# Mutating a nanobody against a *Rhodothalassium salexigens* cytochrome c domain-containing protein

Target, the cytochrome c domain-containing protein: MKPRIMTTGLGLAAMIMAAMAGQDGLADARMTDQGGPVRAPETTFRQICTACHAERMAPDDMHARRTMAAPPMNLMSTLIRRKLGNDRQAFVDHVTGFTLAPTADRALAMPRAIRRFGLMPPIQEIDPTLTEADIEAVANWLYDHYDYEAERGALRDHERDHHRP

Starting nanobody, numbered sequentially along the chain: QVQLVETGGGLVQPGGSLKLSCAASGSIFDFLLMGWYRQAPGKQRELVATMIRDRIIKSEDSVKGRFTISRDNAKNTVYLQMNSLKPEDTAVYYCNALVRGPINTKYWGQGTQVTVSS

Structure prediction before any mutation:
């Protein structure tokens, strides 16, 4: 059935675009489902990231050390910042991209950590409702959450404890 | 290889309860994530609930307060307790697991039918 009213056709095409979002030349990336509000990044960090990544290593808890699922986030964030020259945009781009699509060749973790923990899963396998914008917000929040200069000391102490003479 | 086997599905009246089980068979593995999905006829598969270790990560909003995910690590088994069942909960329920290894590998069960009908 073809529409026969030209003015209704223009309005109808706009209202049908969500249903026909496979059309060439249509930018359906602006659909409200994809552009909804960004989730609060601290909430996402605490609900999702800390399921595996301790916010900080518990120094005297041998059970926690043996049962860790992933590297502690204070050390991981600081290592990533150091490897990327302490540049916010580089940190955010790396964390966002790696979290959405982890691969071994893109990992910045120490080789020992990758052997022990494996690669993290793509974050959307954990929560399929997370968007790239949600993860970018978390990455920015992480960059600000840890005091880089203070955490560099903790990272050096951690590396010294695992350094071979 | 890991095999996941779901049990506990069936026919139940609205307001009733079922408990699904998903047992992993095979060698001992480090299960990083375990969860439940469902697929109703003519609909896309949707997440019901997942957990990492002992933490519940996500529960679908329509099942919050009614469905509870849990696991028994000694038996390599994840459960889904379903209470206050509604006709819209009718679906095939699939369990999945993410097994940690040199390459993390995701496994799916064959599914168990849950039918909620008056």
């Amino acid at each position: 059935m073809k529409p026969r009213i030209m003015t209704t056709g223009l309005g109808l095409a706009a209202m049908i675009m969500a249903a026909m979002a496979g059309q060439d030349g249509l930018a359906d990336a602006r659909m409200t489902d994809q552009g909804g509000p960004v989730r609060a990044p601290e909430t996402t960090f605490r609900q999702i990231c800390t399921a595996c990544h301790a916010e900080r290593m518990a120094p005297d808890d041998m059970h926690a050390r043996r049962t860790m699922a992933a590297p502690p986030m204070n050390l991981m964030s600081t290592l990533i910042r150091r490897k990327l020259g302490n540049d916010r945009q580089a940190f955010v781009d790396h964390v966002t991209g790696f979290t959405l699509a982890p691969t071994a060749d893109r990992a910045l973790a120490m080789p020992r950590a990758i052997r022990r923990f494996g690669l993290m899963p793509p974050i959307q396998e954990i929560d399929p409702t997370l968007t790239e914008a949600d993860i970018e917000a978390v990455a920015n929040w992480l960059y600000d959450h840890y005091d880089y200069e203070a955490e560099r000391g903790a990272l050096r102490d951690h590396e010294r404890d695992h350094h071979r003479p | 290889q890991v095999q996941l086997v779901e049990t506990g599905g069936g026919l139940v009246q609205p307001g009733g309860s079922l408990k699904l089980s998903c047992a992993a068979s095979g060698s001992i593995f480090d299960f990083l994530l375990m969860g439940w999905y469902r697929q109703a006829p003519g609909k896309q598969r949707e997440l019901v609930a997942t957990m990492i270790r002992d933490r519940i990560i996500k529960s679908e909003d329509s099942v919050k307060g009614r469905f509870t995910i849990s696991r028994d690590n000694a038996k390599n088994t994840v459960y889904l307790q379903m209470n206050s069942l509604k006709p819209e909960d009718t679906a095939v329920y699939y369990c999945n697991a993410l097994v940690r290894g040199p390459i993390n590998t995701k496994y799916w069960g064959q599914g168990t039918q849950v039918t909620v009908s008056s």

All structures and binding effects here are predicted by computation rather than measured in a laboratory.

## Charged side chains in CDR2 and CDR3

The binder's Arg53, in CDR2, rests against the target's Ala69. What happens on mutating arginine 53 to valine?

Predicted affinity decreases sharply. No reliable binding pose emerges, so there are no new contacts to inspect. A short, branched valine probably cannot replace arginine's reach or polar tip. The starting design remains the running best.

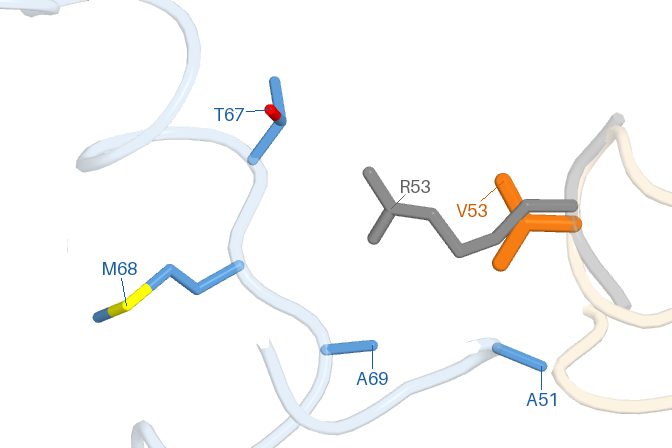
Arginine 53 to valine, overlaid on the earlier pose, with the old side chain gray, the new one orange, and target residues Ala51, Thr67, Met68 and Ala69 blue. Only one of the repeated predictions is pictured each time, with dashes for its possible hydrogen bonds; only those that persist from model to model count as bonds in the text.

In CDR3, Lys106 only grazes the target's Glu125. How does the mutation lysine 106 to arginine fare?

Computed binding is essentially unchanged, and the mutation is not kept. Arg106 forms a salt bridge with Glu125, but the pose shifts and the binder's Lys58 stops packing against the target's Asp127. Gains and losses may cancel.

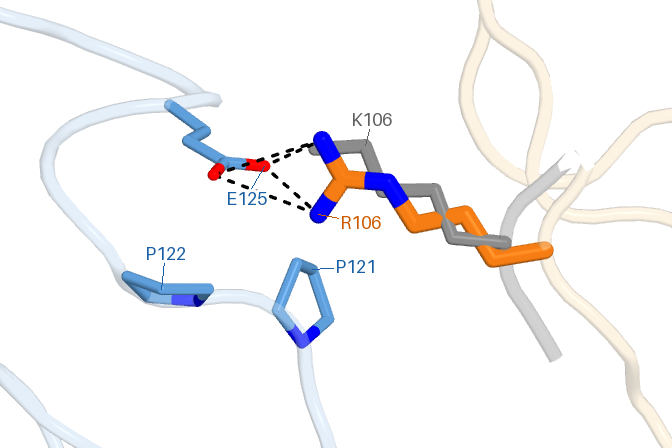
Lysine 106 to arginine, shown in the new pose with target residues Pro121, Pro122 and Glu125.

## Around the target's Gly118–Pro121 loop

Pro102, also in CDR3, has no persistent contact with the target. What does proline 102 to isoleucine do?

The modelled interface improves, and this design becomes the running best. Ile102 only brushes the target's Ile114, Gly118 and Leu119. However, in a shifted pose, the binder's Arg100 now lies against Gly118 and Leu119, and its Asn104 gains a hydrogen bond to the target's Met120 backbone. Removing the rigid proline may let CDR3 settle more closely.

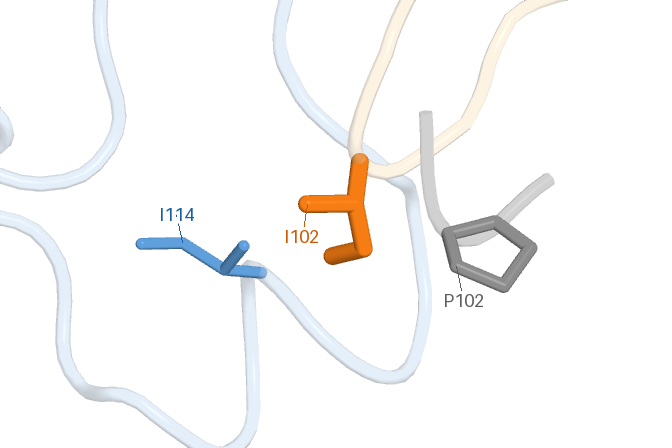
Proline 102 to isoleucine, beside the target's Ile114.

The binder's Arg100 now hydrogen-bonds to the target backbone at Ala69 and Phe117 and lies along Phe117, Gly118 and Leu119. What follows from arginine 100 to leucine?

Computed binding goes down, so arginine stays. Leu100 touches the target's Pro121, but its side chain cannot donate hydrogen bonds. The new packing apparently fails to repay that loss.

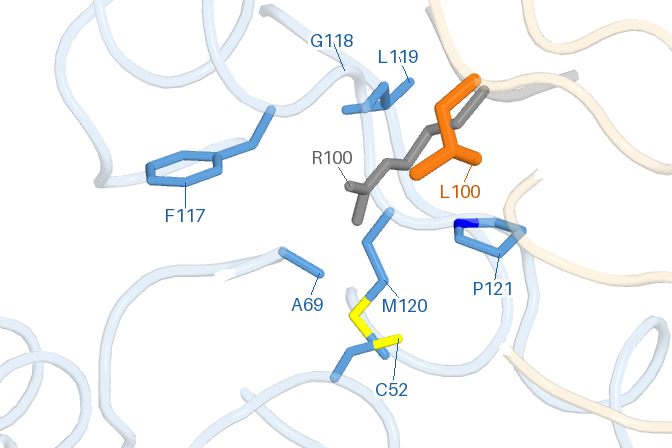
Arginine 100 to leucine, with target residues including Ala69, Phe117 and Pro121.

The binder's Gly101 shares a backbone-to-backbone hydrogen bond with the target's Leu119. How does the design respond to glycine 101 to valine?

This step is predicted to diminish binding and is set aside. Val101 merely skims the target's Gly118 and Leu119, without the hydrogen bond. Glycine may permit a backbone shape that valine disfavors.

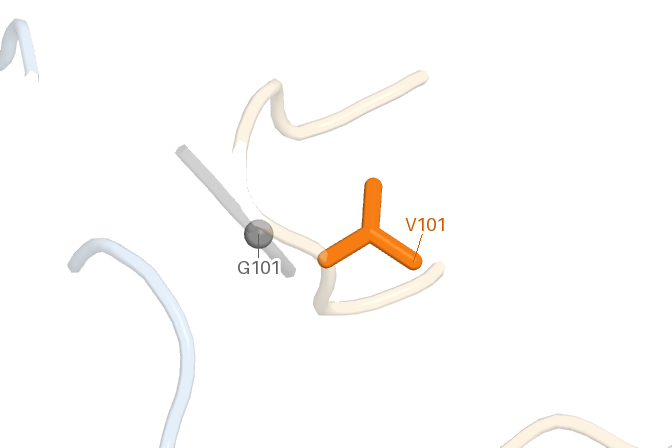
Glycine 101 to valine, shown in the new pose, with no target residue near enough to draw.

Asn104 in CDR3 hydrogen-bonds to the target backbone at Leu119 and Met120. What is the effect of asparagine 104 to methionine?

Predicted affinity is lower, and asparagine is retained. Met104 sits against the target's Met120 and Pro121, while the binder's Arg100 loses its packing with Leu119. This stretch of backbone seems better served by a polar partner.

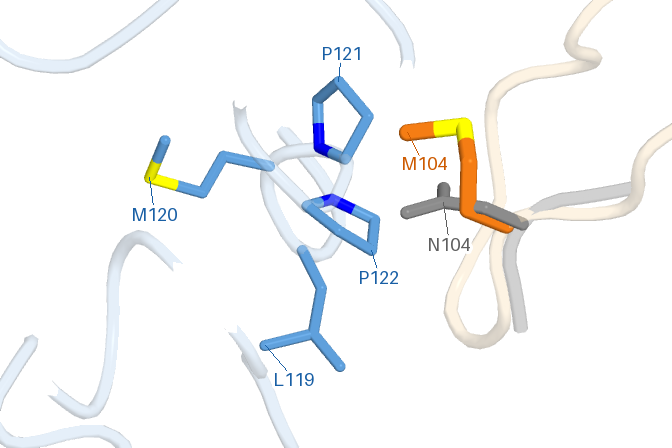
Asparagine 104 to methionine, with the target's Leu119, Met120, Pro121 and Pro122.

In CDR1, Leu32 leans on the target's Pro121. What comes of leucine 32 to arginine?

The modelled interface deteriorates severely, so leucine stays. Arg32 still touches Pro121 and adds hydrogen bonds to the target backbone at Phe117 and Leu119. But the pose moves, and the binder's Arg100 loses its bonds to Ala69 and Phe117 and its packing against Gly118. The two arginines may compete for the same stretch of backbone.

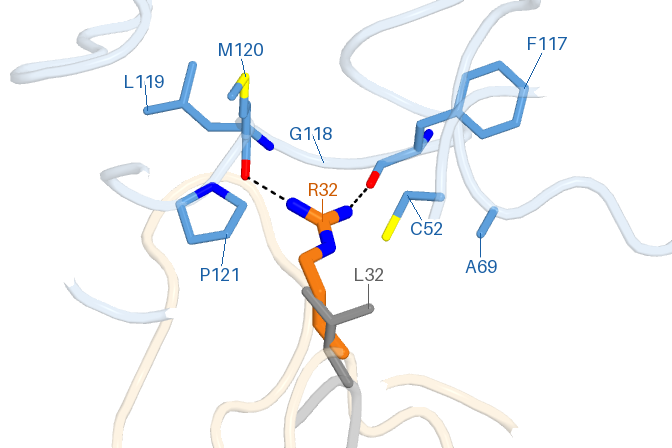
Leucine 32 to arginine, with target residues including Phe117, Leu119 and Pro121.

The running best still has Arg100 bonded to the target backbone at Ala69 and Phe117. What about arginine 100 to isoleucine?

Predicted affinity decreases, and the mutation is dropped. Ile100 contacts the target's Gly118 and Pro121 without replacing those bonds, and the binder's Asn104 loses its bond to Met120. As with leucine, nonpolar contact appears a poor substitute for arginine's hydrogen bonds.

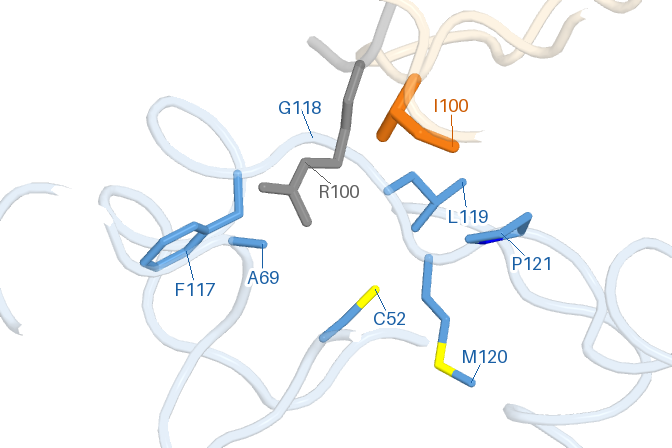
Arginine 100 to isoleucine, with target residues including Ala69, Phe117, Gly118 and Pro121.

## The surfaces around the target's Ala51 and Pro121

In the running best, Arg53 hydrogen-bonds to the target backbone at Ala51 and Thr67 and touches Ala69. Where does arginine 53 to threonine lead?

Computed binding goes down steeply, and arginine is kept. Thr53 makes no lasting target contact. Since polar threonine and nonpolar valine both fare badly, the likely shared problem is insufficient reach.

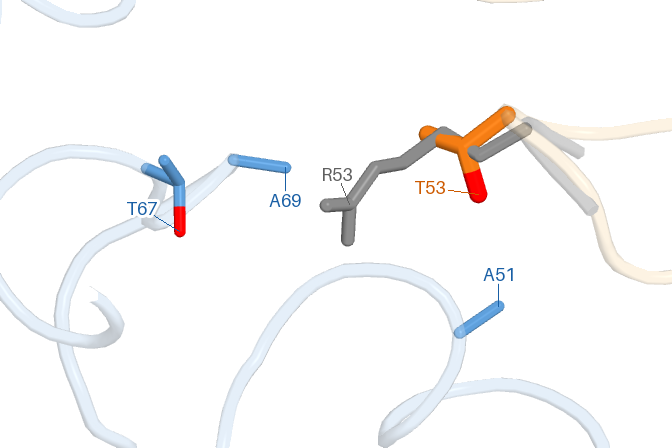
Arginine 53 to threonine, with the target's Ala51, Thr67 and Ala69.

Leu98 in CDR3 presses against the target's Pro121. What does leucine 98 to valine change?

Predicted affinity is much lower, leaving the running best as it was. The variant cannot be placed on the target with confidence, so contacts offer no direct explanation. Valine, one carbon smaller, may leave a gap at Pro121.

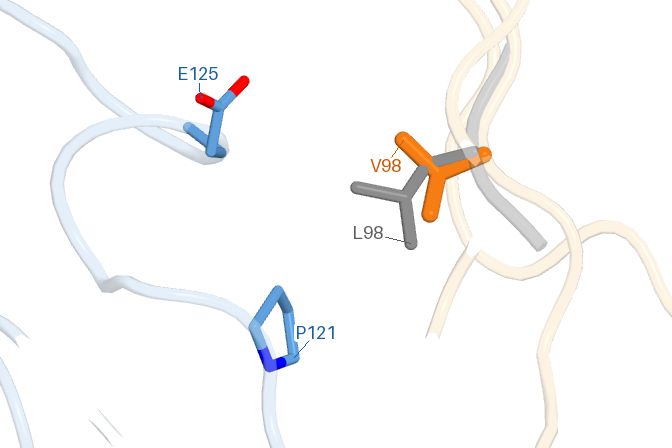
Leucine 98 to valine, overlaid on the earlier pose beside the target's Pro121 and Glu125.

Ile52 in CDR2 contacts the target's Ala51 and Ile126. How does isoleucine 52 to leucine turn out?

The mutation is predicted to boost binding and joins Ile102 in the running best. Leu52 keeps both contacts and also reaches the target's Ile48. Nearby, the binder's Leu32 moves from Pro121 to Cys52 on the target, and its Arg53 shifts its packing from Ala69 to Ala51. The binder's Lys58 meets the target's Thr129, while framework Leu47 leaves the target's Pro128. Leucine branches farther from the backbone, which may fit this helical surface better.

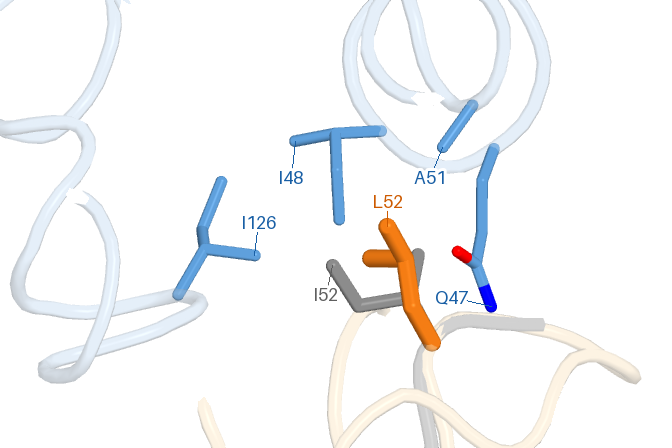
Isoleucine 52 to leucine, shown in the new pose with the target's Gln47, Ile48, Ala51 and Ile126.

## Packing contacts across the CDRs

With the binder's Lys58 now against the target's Thr129, what results from lysine 58 to tyrosine?

Predicted affinity increases, and Tyr58 is carried forward. It also rests on Thr129, and framework Leu47 regains the target's Pro128. An aromatic ring may support this target loop more firmly than a flexible lysine does.

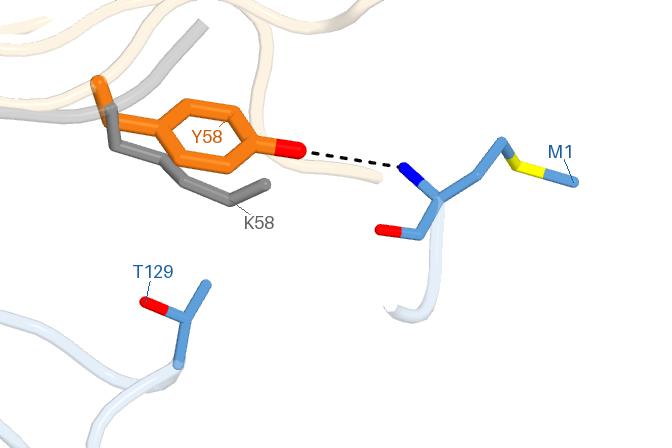
Lysine 58 to tyrosine, with the target's Met1 and Thr129.

The binder's Leu32 currently touches the target's Cys52. How does leucine 32 to phenylalanine compare?

Computed binding goes down by a wide margin, so leucine remains. Phe32 finds no stable partner. Some contacts appear elsewhere, but the binder's Leu52 loses the target's Ile48, and its Arg100 loses a hydrogen bond to the target's Leu119 backbone. As with arginine here, a larger side chain may disturb neighboring contacts.

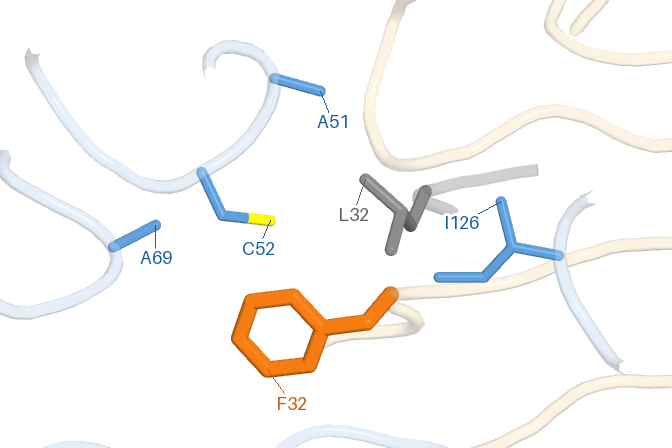
Leucine 32 to phenylalanine, with the target's Ala51, Cys52, Ala69 and Ile126.

In the running best, Ile102 lies against the target's Phe117 and Gly118. What happens with isoleucine 102 to glutamate?

The modelled interface deteriorates greatly, and the step is discarded. Glu102 holds no steady contact, the pose shifts, and the binder's Arg100 loses its bond to the target's Leu119. A charged carboxylate probably prefers water to the nonpolar surface that isoleucine covers.

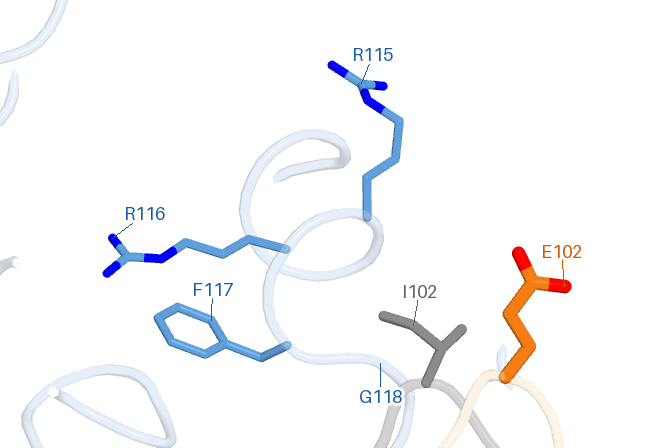
Isoleucine 102 to glutamate, with the target's Arg115, Arg116, Phe117 and Gly118.

The binder's Leu52 touches the target's Ile48, Ala51 and Ile126. With Tyr58 now in the binder, what does leucine 52 to isoleucine do?

Predicted affinity is far lower, so leucine stays. Ile52 trades Ile48 for the target's Cys52. The pose shifts, the binder's Leu32 loses Cys52, and its Arg53 loses both its hydrogen bond and its packing at Ala51. Both directions of this swap suggest that leucine's shape helps position its neighbors.

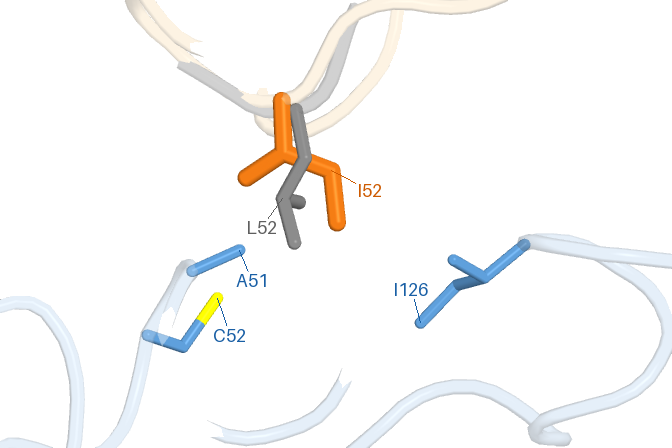
Leucine 52 to isoleucine, shown in the new pose with the target's Ala51, Cys52 and Ile126.

## The whole interface

The best design overall combines proline 102 to isoleucine, isoleucine 52 to leucine and lysine 58 to tyrosine. Its predicted affinity is much higher than that of the starting design, and its interface is modelled with confidence.

Final nanobody: QVQLVETGGGLVQPGGSLKLSCAASGSIFDFLLMGWYRQAPGKQRELVATMLRDRIIYSEDSVKGRFTISRDNAKNTVYLQMNSLKPEDTAVYYCNALVRGIINTKYWGQGTQVTVSS

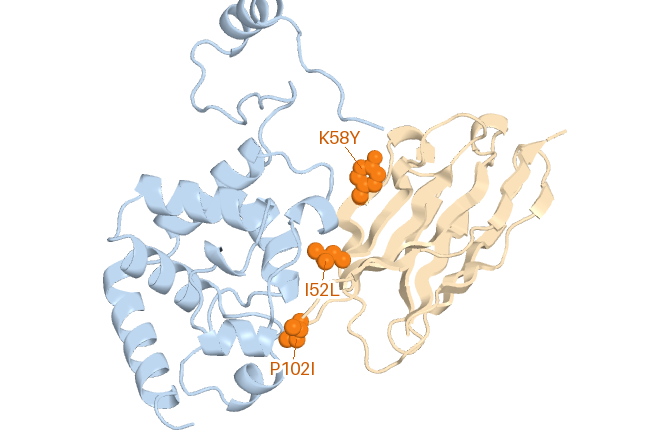
The final complex, with the target pale blue, the binder pale orange, and the mutated side chains at 52, 58 and 102 as orange spheres.

The predictions favor a binder that pairs well-fitted nonpolar side chains with hydrogen bonds to the target's backbone. For packing, they favor leucine at binder position 52 against the target's Ile48, Ala51 and Ile126, with further leucines at 32 against Cys52 and at 98 against Pro121. Isoleucine at 102 suits the target's Phe117 and Gly118, and tyrosine at 58 suits its Thr129. For backbone bonding, they favor long arginines at binder positions 53 and 100, asparagine at 104 and glycine at 101.

They disfavor shorter side chains at binder positions 53 and 98, larger ones at 32 and 101, isoleucine at 52, glutamate at 102, and nonpolar replacements at 100 and 104. A new salt bridge or hydrogen bond need not raise predicted affinity, especially when other contacts are lost along with it.